Engineer: The target is a bacterial HTH cro/C1-type domain-containing protein: MNVEIYENVWDALADTEQEAANLKARSALLYEIRKAVQRWGIPQEEAAKRLGLTRPRINDLLRGKLAKFSLDALVNIAASAHLDIEIRVKEVA

The starting nanobody is: EVQLVESGGRLVRTGGSLRLSCAASGSTSSIIGSGWFRQAPGKEREVVALITRDGSLIWHADFVKGRFTISRDNAKNTVYLQMNSLKPEDTAVYYCAAADSATKRRYWGQGTQVTVSS

A model of the two together, with the target as the first chain:
């Protein structure tokens, strides 16, 4: 799965441009966090401890439940996963 | 060239449960995501839940508050909406939508009526 698909799907399906942009940002972060956890190859319970999350919380994360996570929460989880976030913004026509 | 058919809408009592189905047919290979929308009388259509093609990312609107769950069966090209703890305010026509990356179009089904009575 790639970030491209998530961004395109949100542009197509979200109610507003603001909602689509927010969903794109959150889905990109969630995707990278899930990739990192998958690369660890450890049990879900151990991954939860590493991220400082409860078991239900990491289950929501791994199942891709975007509505359960604010952008702030995903940034904090990414930091706990030792991911360095770079933000690039471009003007679109 | 993509056809979406919703089914499962009916009359249920408050607190009841219902599962909606959306079967996709035609040229579905470029579909990147699907969703459920609803439109109550006199209101604008609103998004209820979204799911990516492979089911890896899902989103539910805040108003469902964990009562509805979107899921997908790729073998059947079918998207579901499991609706629990139904309330009268959930009464609406529910529409399935799918986004096609090749045509850059969003396809709609004809809708299925859900009515929740007290």
């Amino acid at each position: 799965m790639n970030v491209e698909i998530y961004e395109n799907v949100w542009d197509a399906l979200a109610d507003t441009e603001q909602e689509a942009a927010n969903l794109k940002a959150r889905s990109a972060l969630l995707y990278e966090i899930r990739k990192a956890v998958q690369r660890w190859g450890i049990p879900q319970e151990e991954a939860a401890k590493r991220l400082g999350l409860t078991r239900p919380r990491i289950n929501d994360l791994l199942r891709g439940k975007l509505a359960k996570f604010s952008l702030d929460a995903l940034v904090n989880i990414a930091a706990s996963a030792h991911l360095d976030i770079e933000i690039r913004v471009k003007e679109v026509a | 060239e993509v056809q979406l058919v919703e089914s499962g809408g009916r009359l249920v009592r408050t607190g009841g449960s219902l599962r909606l189905s959306c079967a996709a047919s035609g040229s579905t290979s470029s579909i990147i995501g699907s969703g459920w929308f609803r439109q109550a009388p006199g209101k604008e259509r609103e998004v209820v839940a979204l799911i990516t093609r492979d089911g890896s990312l899902i989103w539910h609107a805040d108003f469902v508050k964990g009562r509805f769950t979107i899921s997908r069966d790729n073998a059947k090209n079918t998207v579901y909406l499991q609706m629990n703890s139904l309330k009268p305010e959930d009464t609406a026509v529910y529409y399935c939508a799918a986004a096609d990356s090749a045509t850059k179009r969003r396809y709609w089904g004809q809708g299925t009526q859900v009515t929740v009575s007290s």

How does it sit?

Analyst: All structures and effects here are computed, not measured. Numbering is sequential along each chain. In CDR2, Leu57 lies among target Tyr6, Trp10, Leu30, Gly64 and Leu66, while Ile58 forms backbone hydrogen bonds with the last two. CDR1 meets target Asn8 and Val9, and CDR3 covers target Leu13.

Engineer: What does the first step, L50Y with L57I, do?

Analyst: Predicted affinity decreases. In CDR2, Leu50 originally rests against target Trp10 and Leu13. Tyrosine adds bulk and isoleucine moves a branch, but without a reliable pose neither can be singled out.

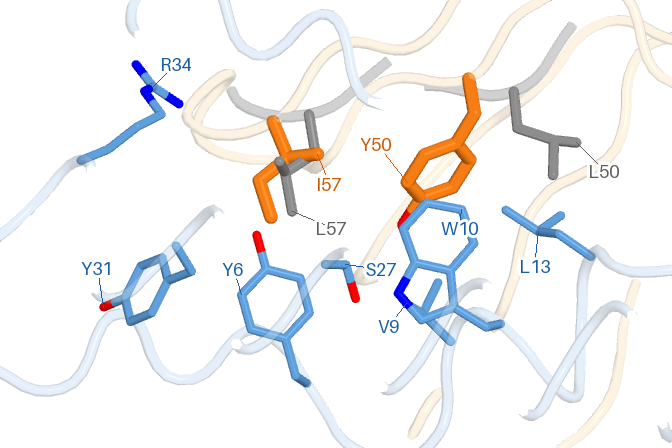
L50Y and L57I near target Trp10 and Leu13, with old side chains gray, new ones orange and target residues blue. These views use one predicted model apiece and draw its polar contacts as dashes; the description keeps to bonds found in a majority of the models.

Engineer: And I32D with L57F?

Analyst: The pair is disfavored by the calculation. Aspartate puts charge where CDR1 touches target Asn8 and Val9, and phenylalanine enlarges binder position 57. The resulting placement is uncertain.

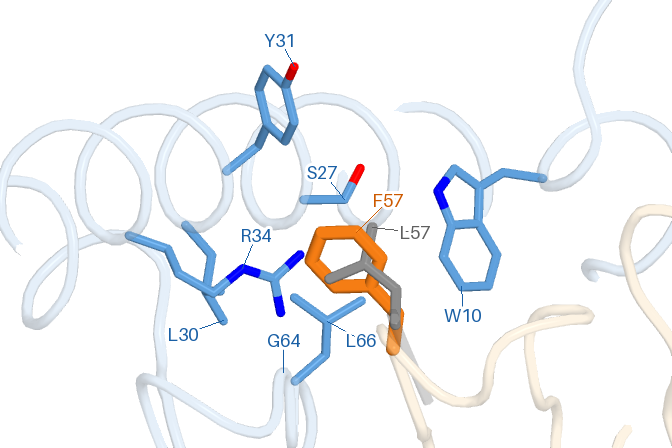
L57F near target Trp10, Leu30 and Tyr31.

Engineer: What about A99W in CDR3?

Analyst: It underperforms in silico. Alanine sits against target Leu13, where tryptophan may not fit, though no dependable pose confirms that.

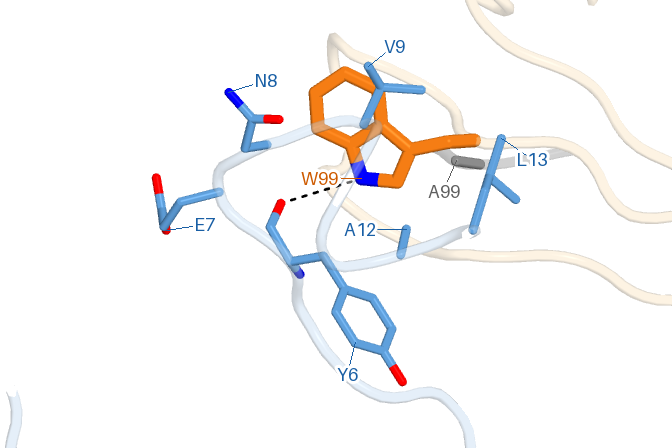
A99W near target Ala12 and Leu13.

Engineer: I32V with I58L?

Analyst: This is expected to be a weaker binder. Both substitutions are conservative, yet the complex becomes uncertain, so contacts cannot explain the decline.

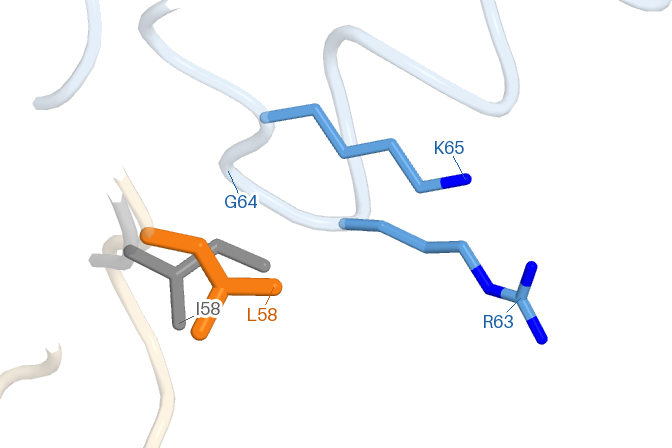
I58L beside target Arg63, Gly64 and Lys65.

Engineer: How does L57V fare?

Analyst: It is predicted to be deleterious. The pose is unresolved, but valine may be too short to span target Trp10, Leu30 and Leu66.

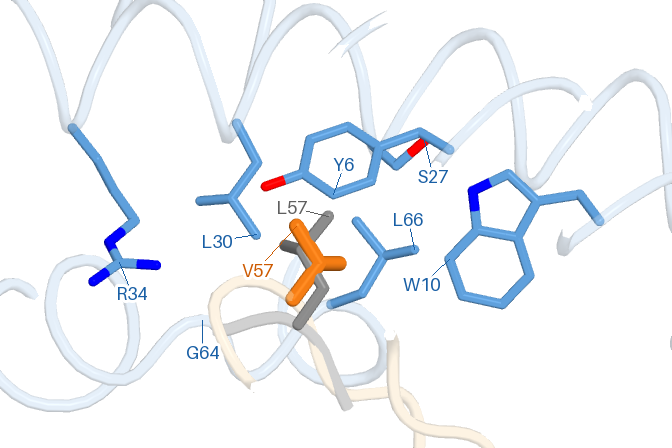
L57V near target Trp10, Leu30 and Leu66.

Engineer: And L57F alone?

Analyst: Predicted affinity increases, making this the incumbent, the best so far and the base for further substitutions. The ring gives up target Tyr6 but adds Ser27 and Tyr31, apparently filling this largely hydrophobic pocket better. Binder Thr52 also gains target Trp10. This implicates I32D in the earlier pair's decline.

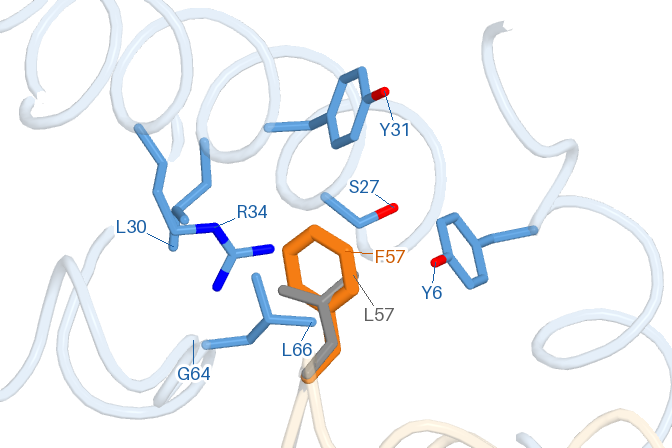
L57F among target Ser27, Leu30 and Tyr31.

Engineer: What does K104G do in CDR3?

Analyst: The calculation disfavors it. Lysine has no persistent contact here, and glycine only grazes target Glu4, Ile5 and Tyr6. Binder Phe57 loses target Gly64, so the effect may be indirect.

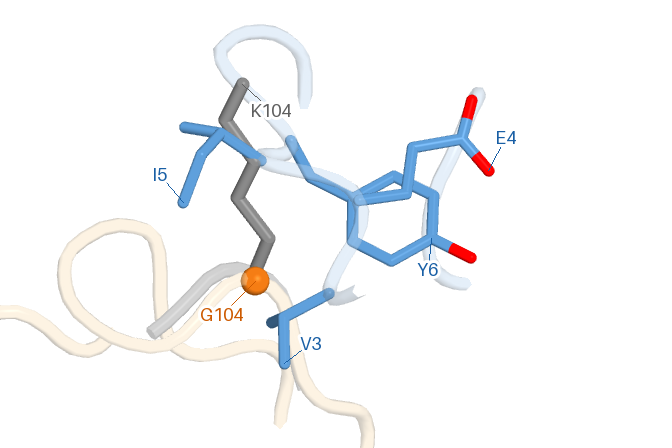
K104G near target Glu4, Ile5 and Tyr6.

Engineer: And K104G together with I58T?

Analyst: That pair outperforms in silico and becomes the incumbent. Since K104G alone is disfavored, the gain points to threonine. It keeps the same backbone bonds to target Gly64 and Leu66; perhaps a smaller, more polar side chain suits this spot beside the target loop.

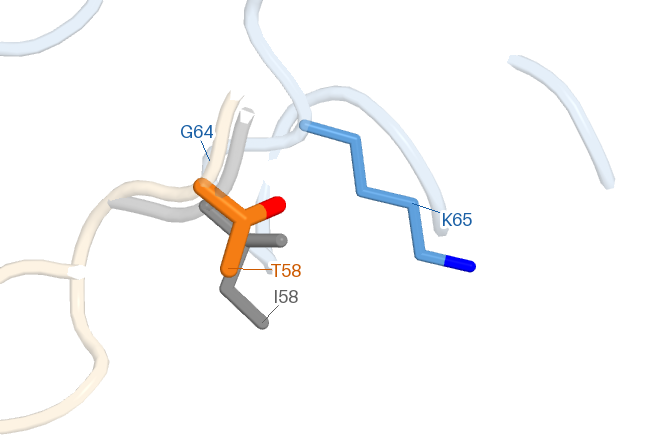
I58T beside target Gly64 and Lys65.

Engineer: What happens with the reversion F57L?

Analyst: Predicted affinity decreases sharply. Phenylalanine by now reaches target Trp10, Ser27, Leu30, Tyr31, Arg34, Gly64 and Leu66. Leucine holds only Trp10 and Gly64, suggesting the pocket needs the ring's broad surface.

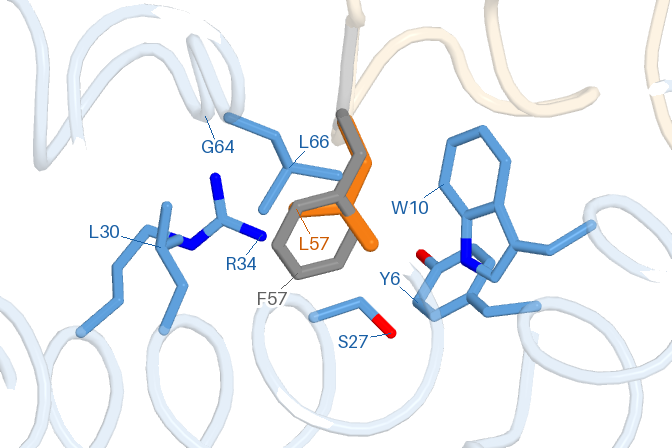
F57L near target Trp10, Leu30 and Gly64.

Engineer: How about S30G, S34N and G104K?

Analyst: The combination is predicted to be beneficial, and all three carry forward. Restored Lys104 lies against target Glu4 and Ile5, plausibly helped by the glutamate's opposite charge. In CDR1, position 30 still lacks lasting contact, and position 34 still skims target Val9 and Leu13. No single substitution can take the credit.

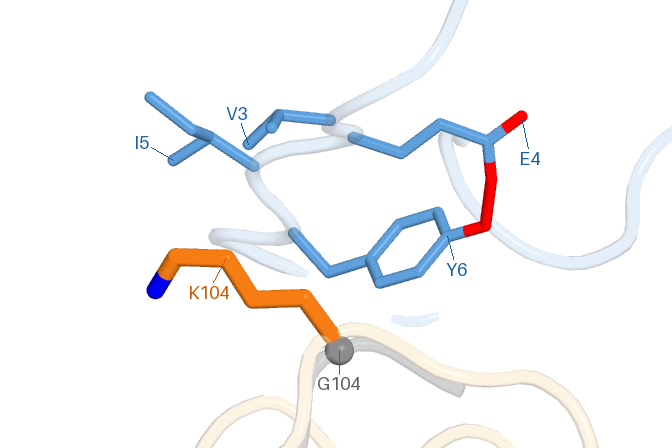
G104K near target Glu4 and Ile5.

Engineer: And F57V?

Analyst: It underperforms the incumbent in silico. Valine retains only target Trp10 and Leu66, and binder Thr52 loses Trp10, consistent with an underfilled pocket.

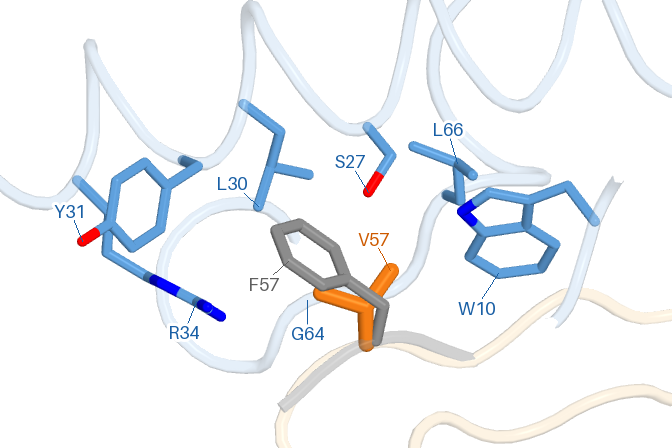
F57V near target Trp10, Tyr31 and Leu66.

Engineer: What of W59M with K104R?

Analyst: They are predicted to be about neutral, so the incumbent stays. In CDR2, Trp59 covers target Glu19, Leu23, Leu66 and Ala67, whereas methionine keeps only Leu23. Arginine retains target Ile5 but not Glu4. The contacts do not explain why these losses are tolerated.

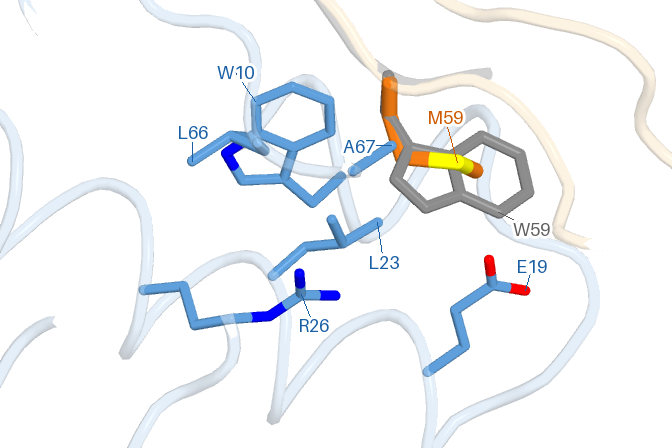
W59M near target Glu19, Leu23 and Leu66.

Engineer: G33W in CDR1?

Analyst: This is expected to be a much weaker binder. Glycine lies just within reach of target Val9 and Leu13, probably leaving no room for an indole ring. No trustworthy pose emerges.

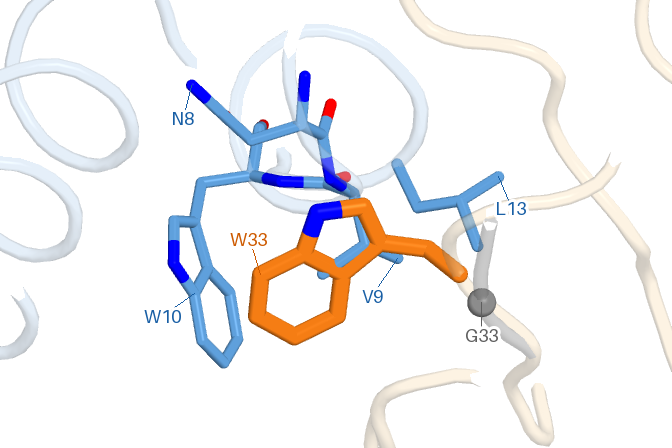
G33W laid onto the earlier design's pose, near target Val9 and Leu13.

Engineer: What about G35M, L50W and T58Q?

Analyst: The calculation strongly disfavors them. Binder Gly35 and Leu50 both border target Leu13, so enlarging them may crowd that helix. With binder position 58 also changed and the placement uncertain, that remains an inference.

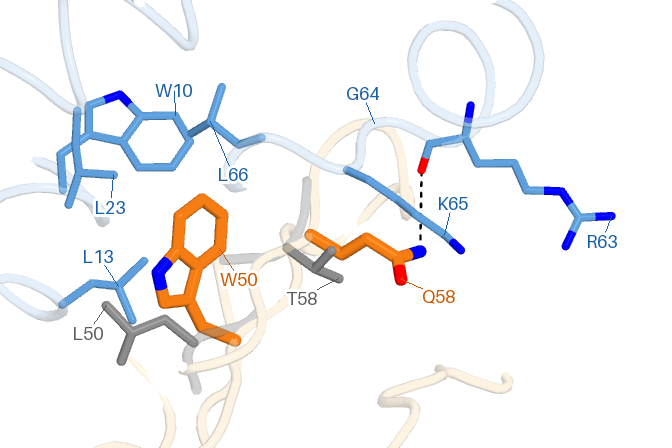
L50W and T58Q near target Trp10, Leu13 and Lys65.

Engineer: And S56Q with T58M, both in CDR2?

Analyst: Predicted affinity decreases. Glutamine adds a hydrogen bond to target Arg34, methionine reaches target Lys65, and binder Leu50 gains target Ala14. However, binder Phe57 and Trp59 lose target Gly64 and Leu66 respectively, so the new contacts may come at the cost of the loop's seating.

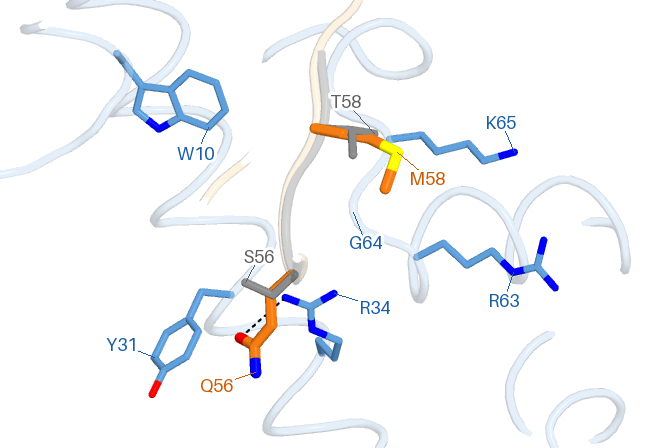
S56Q and T58M near target Arg34 and Lys65.

Engineer: How does F57E fare?

Analyst: It is predicted to be deleterious. Glutamate forms a hydrogen bond with target Ser27 and a salt bridge with Arg34, but loses Tyr31, Gly64 and Leu66. Those bonds probably cannot repay burying a charge and removing the ring.

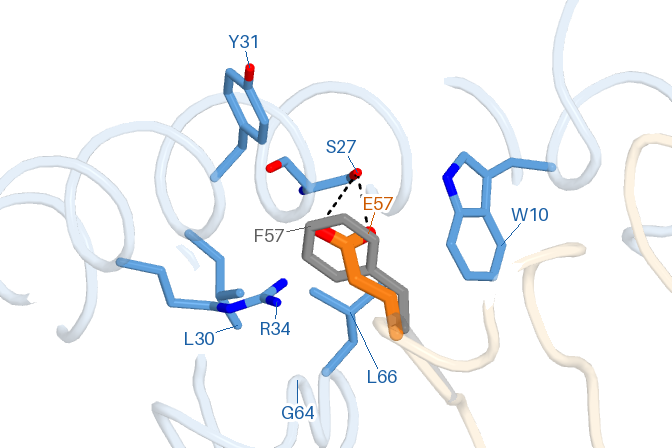
F57E near target Trp10, Ser27 and Arg34.

Engineer: T58N with K104W?

Analyst: The pair underperforms in silico. Asparagine preserves the backbone bonds and adds target Lys65, but tryptophan gives up target Glu4 and Ile5. Framework Phe37 also loses target Leu13. Either substitution could be responsible.

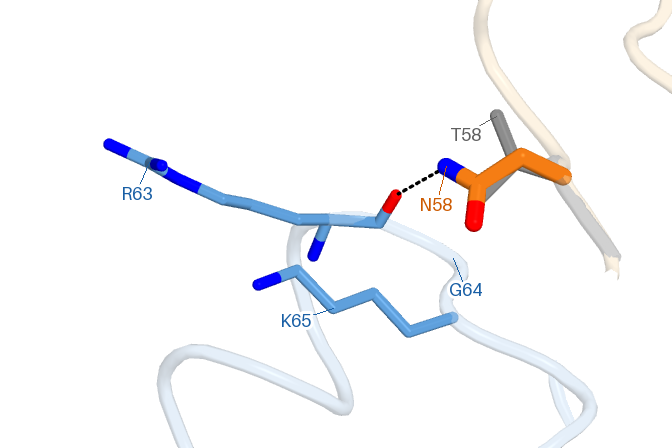
T58N beside target Arg63, Gly64 and Lys65.

Engineer: What do I32R and S56G do?

Analyst: Predicted affinity decreases greatly. Binder Ile32 now rests on target Tyr6 and Asn8, whereas arginine merely brushes Val9. Glycine loses the backbone hydrogen bond to target Arg34, perhaps through added flexibility. Both losses may matter.

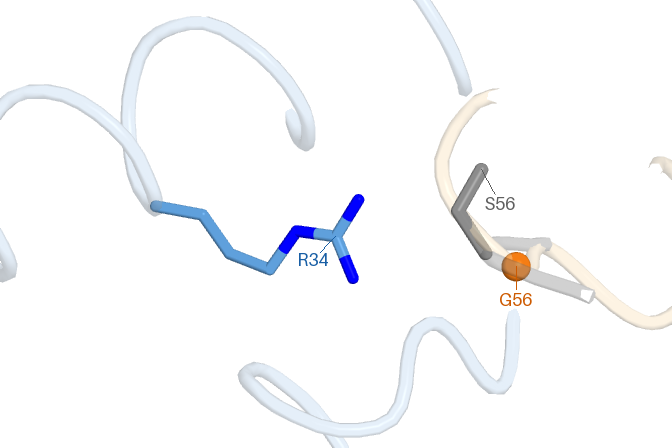
S56G near target Arg34.

Engineer: And N34E, I51V and R106P?

Analyst: They are strongly disfavored by the calculation. Binder positions 34 and 51 lose their faint contacts around target Val9, although proline in CDR3 still meets target Leu13. The nanobody shifts and its Phe57 loses target Arg34. New charge or a constrained backbone could contribute.

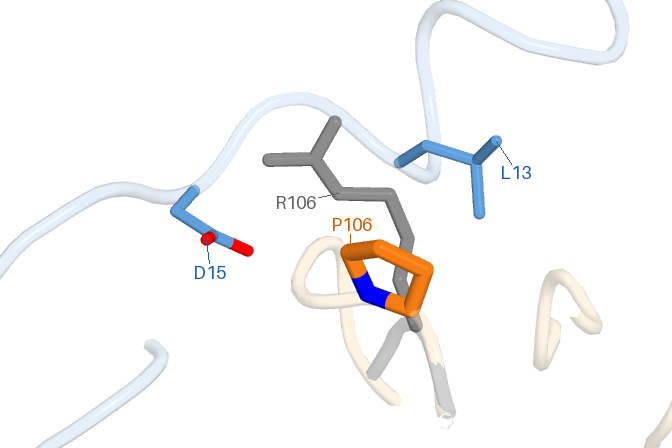
R106P near target Leu13 and Asp15, with the old binder laid onto the new pose.

Engineer: Which design is best overall?

Analyst: The one carrying S30G, S34N, L57F and I58T. It is expected to be a far stronger binder than the start, with moderate confidence in its modelled interface. Its sequence is: EVQLVESGGRLVRTGGSLRLSCAASGSTSGIIGNGWFRQAPGKEREVVALITRDGSFTWHADFVKGRFTISRDNAKNTVYLQMNSLKPEDTAVYYCAAADSATKRRYWGQGTQVTVSS

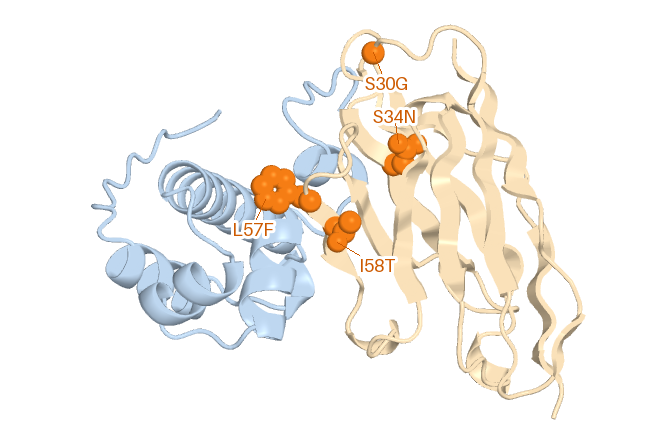
The final complex, with the target pale blue, the binder pale orange and side chains that differ from the start as orange spheres.

Engineer: What does this target want from a binder?

Analyst: The predictions favor phenylalanine at binder position 57, filling the pocket around target Trp10, Leu30, Tyr31 and Leu66, over smaller or charged side chains. Beside it, they favor Thr58, its backbone paired with target Gly64 and Leu66, and keeping Ser56 bonded to target Arg34. The preferred design also has hydrophobic Ile32 near target Tyr6, and Lys104 near target Glu4. Methionine at 59 with arginine at 104 is tolerated.

They argue against bulk at binder positions 33 and 99, near target Leu13. Less directly, they discourage enlarging positions 35 and 50 or placing charge at 32. Added polar bonds do not appear to compensate for lost CDR2 packing.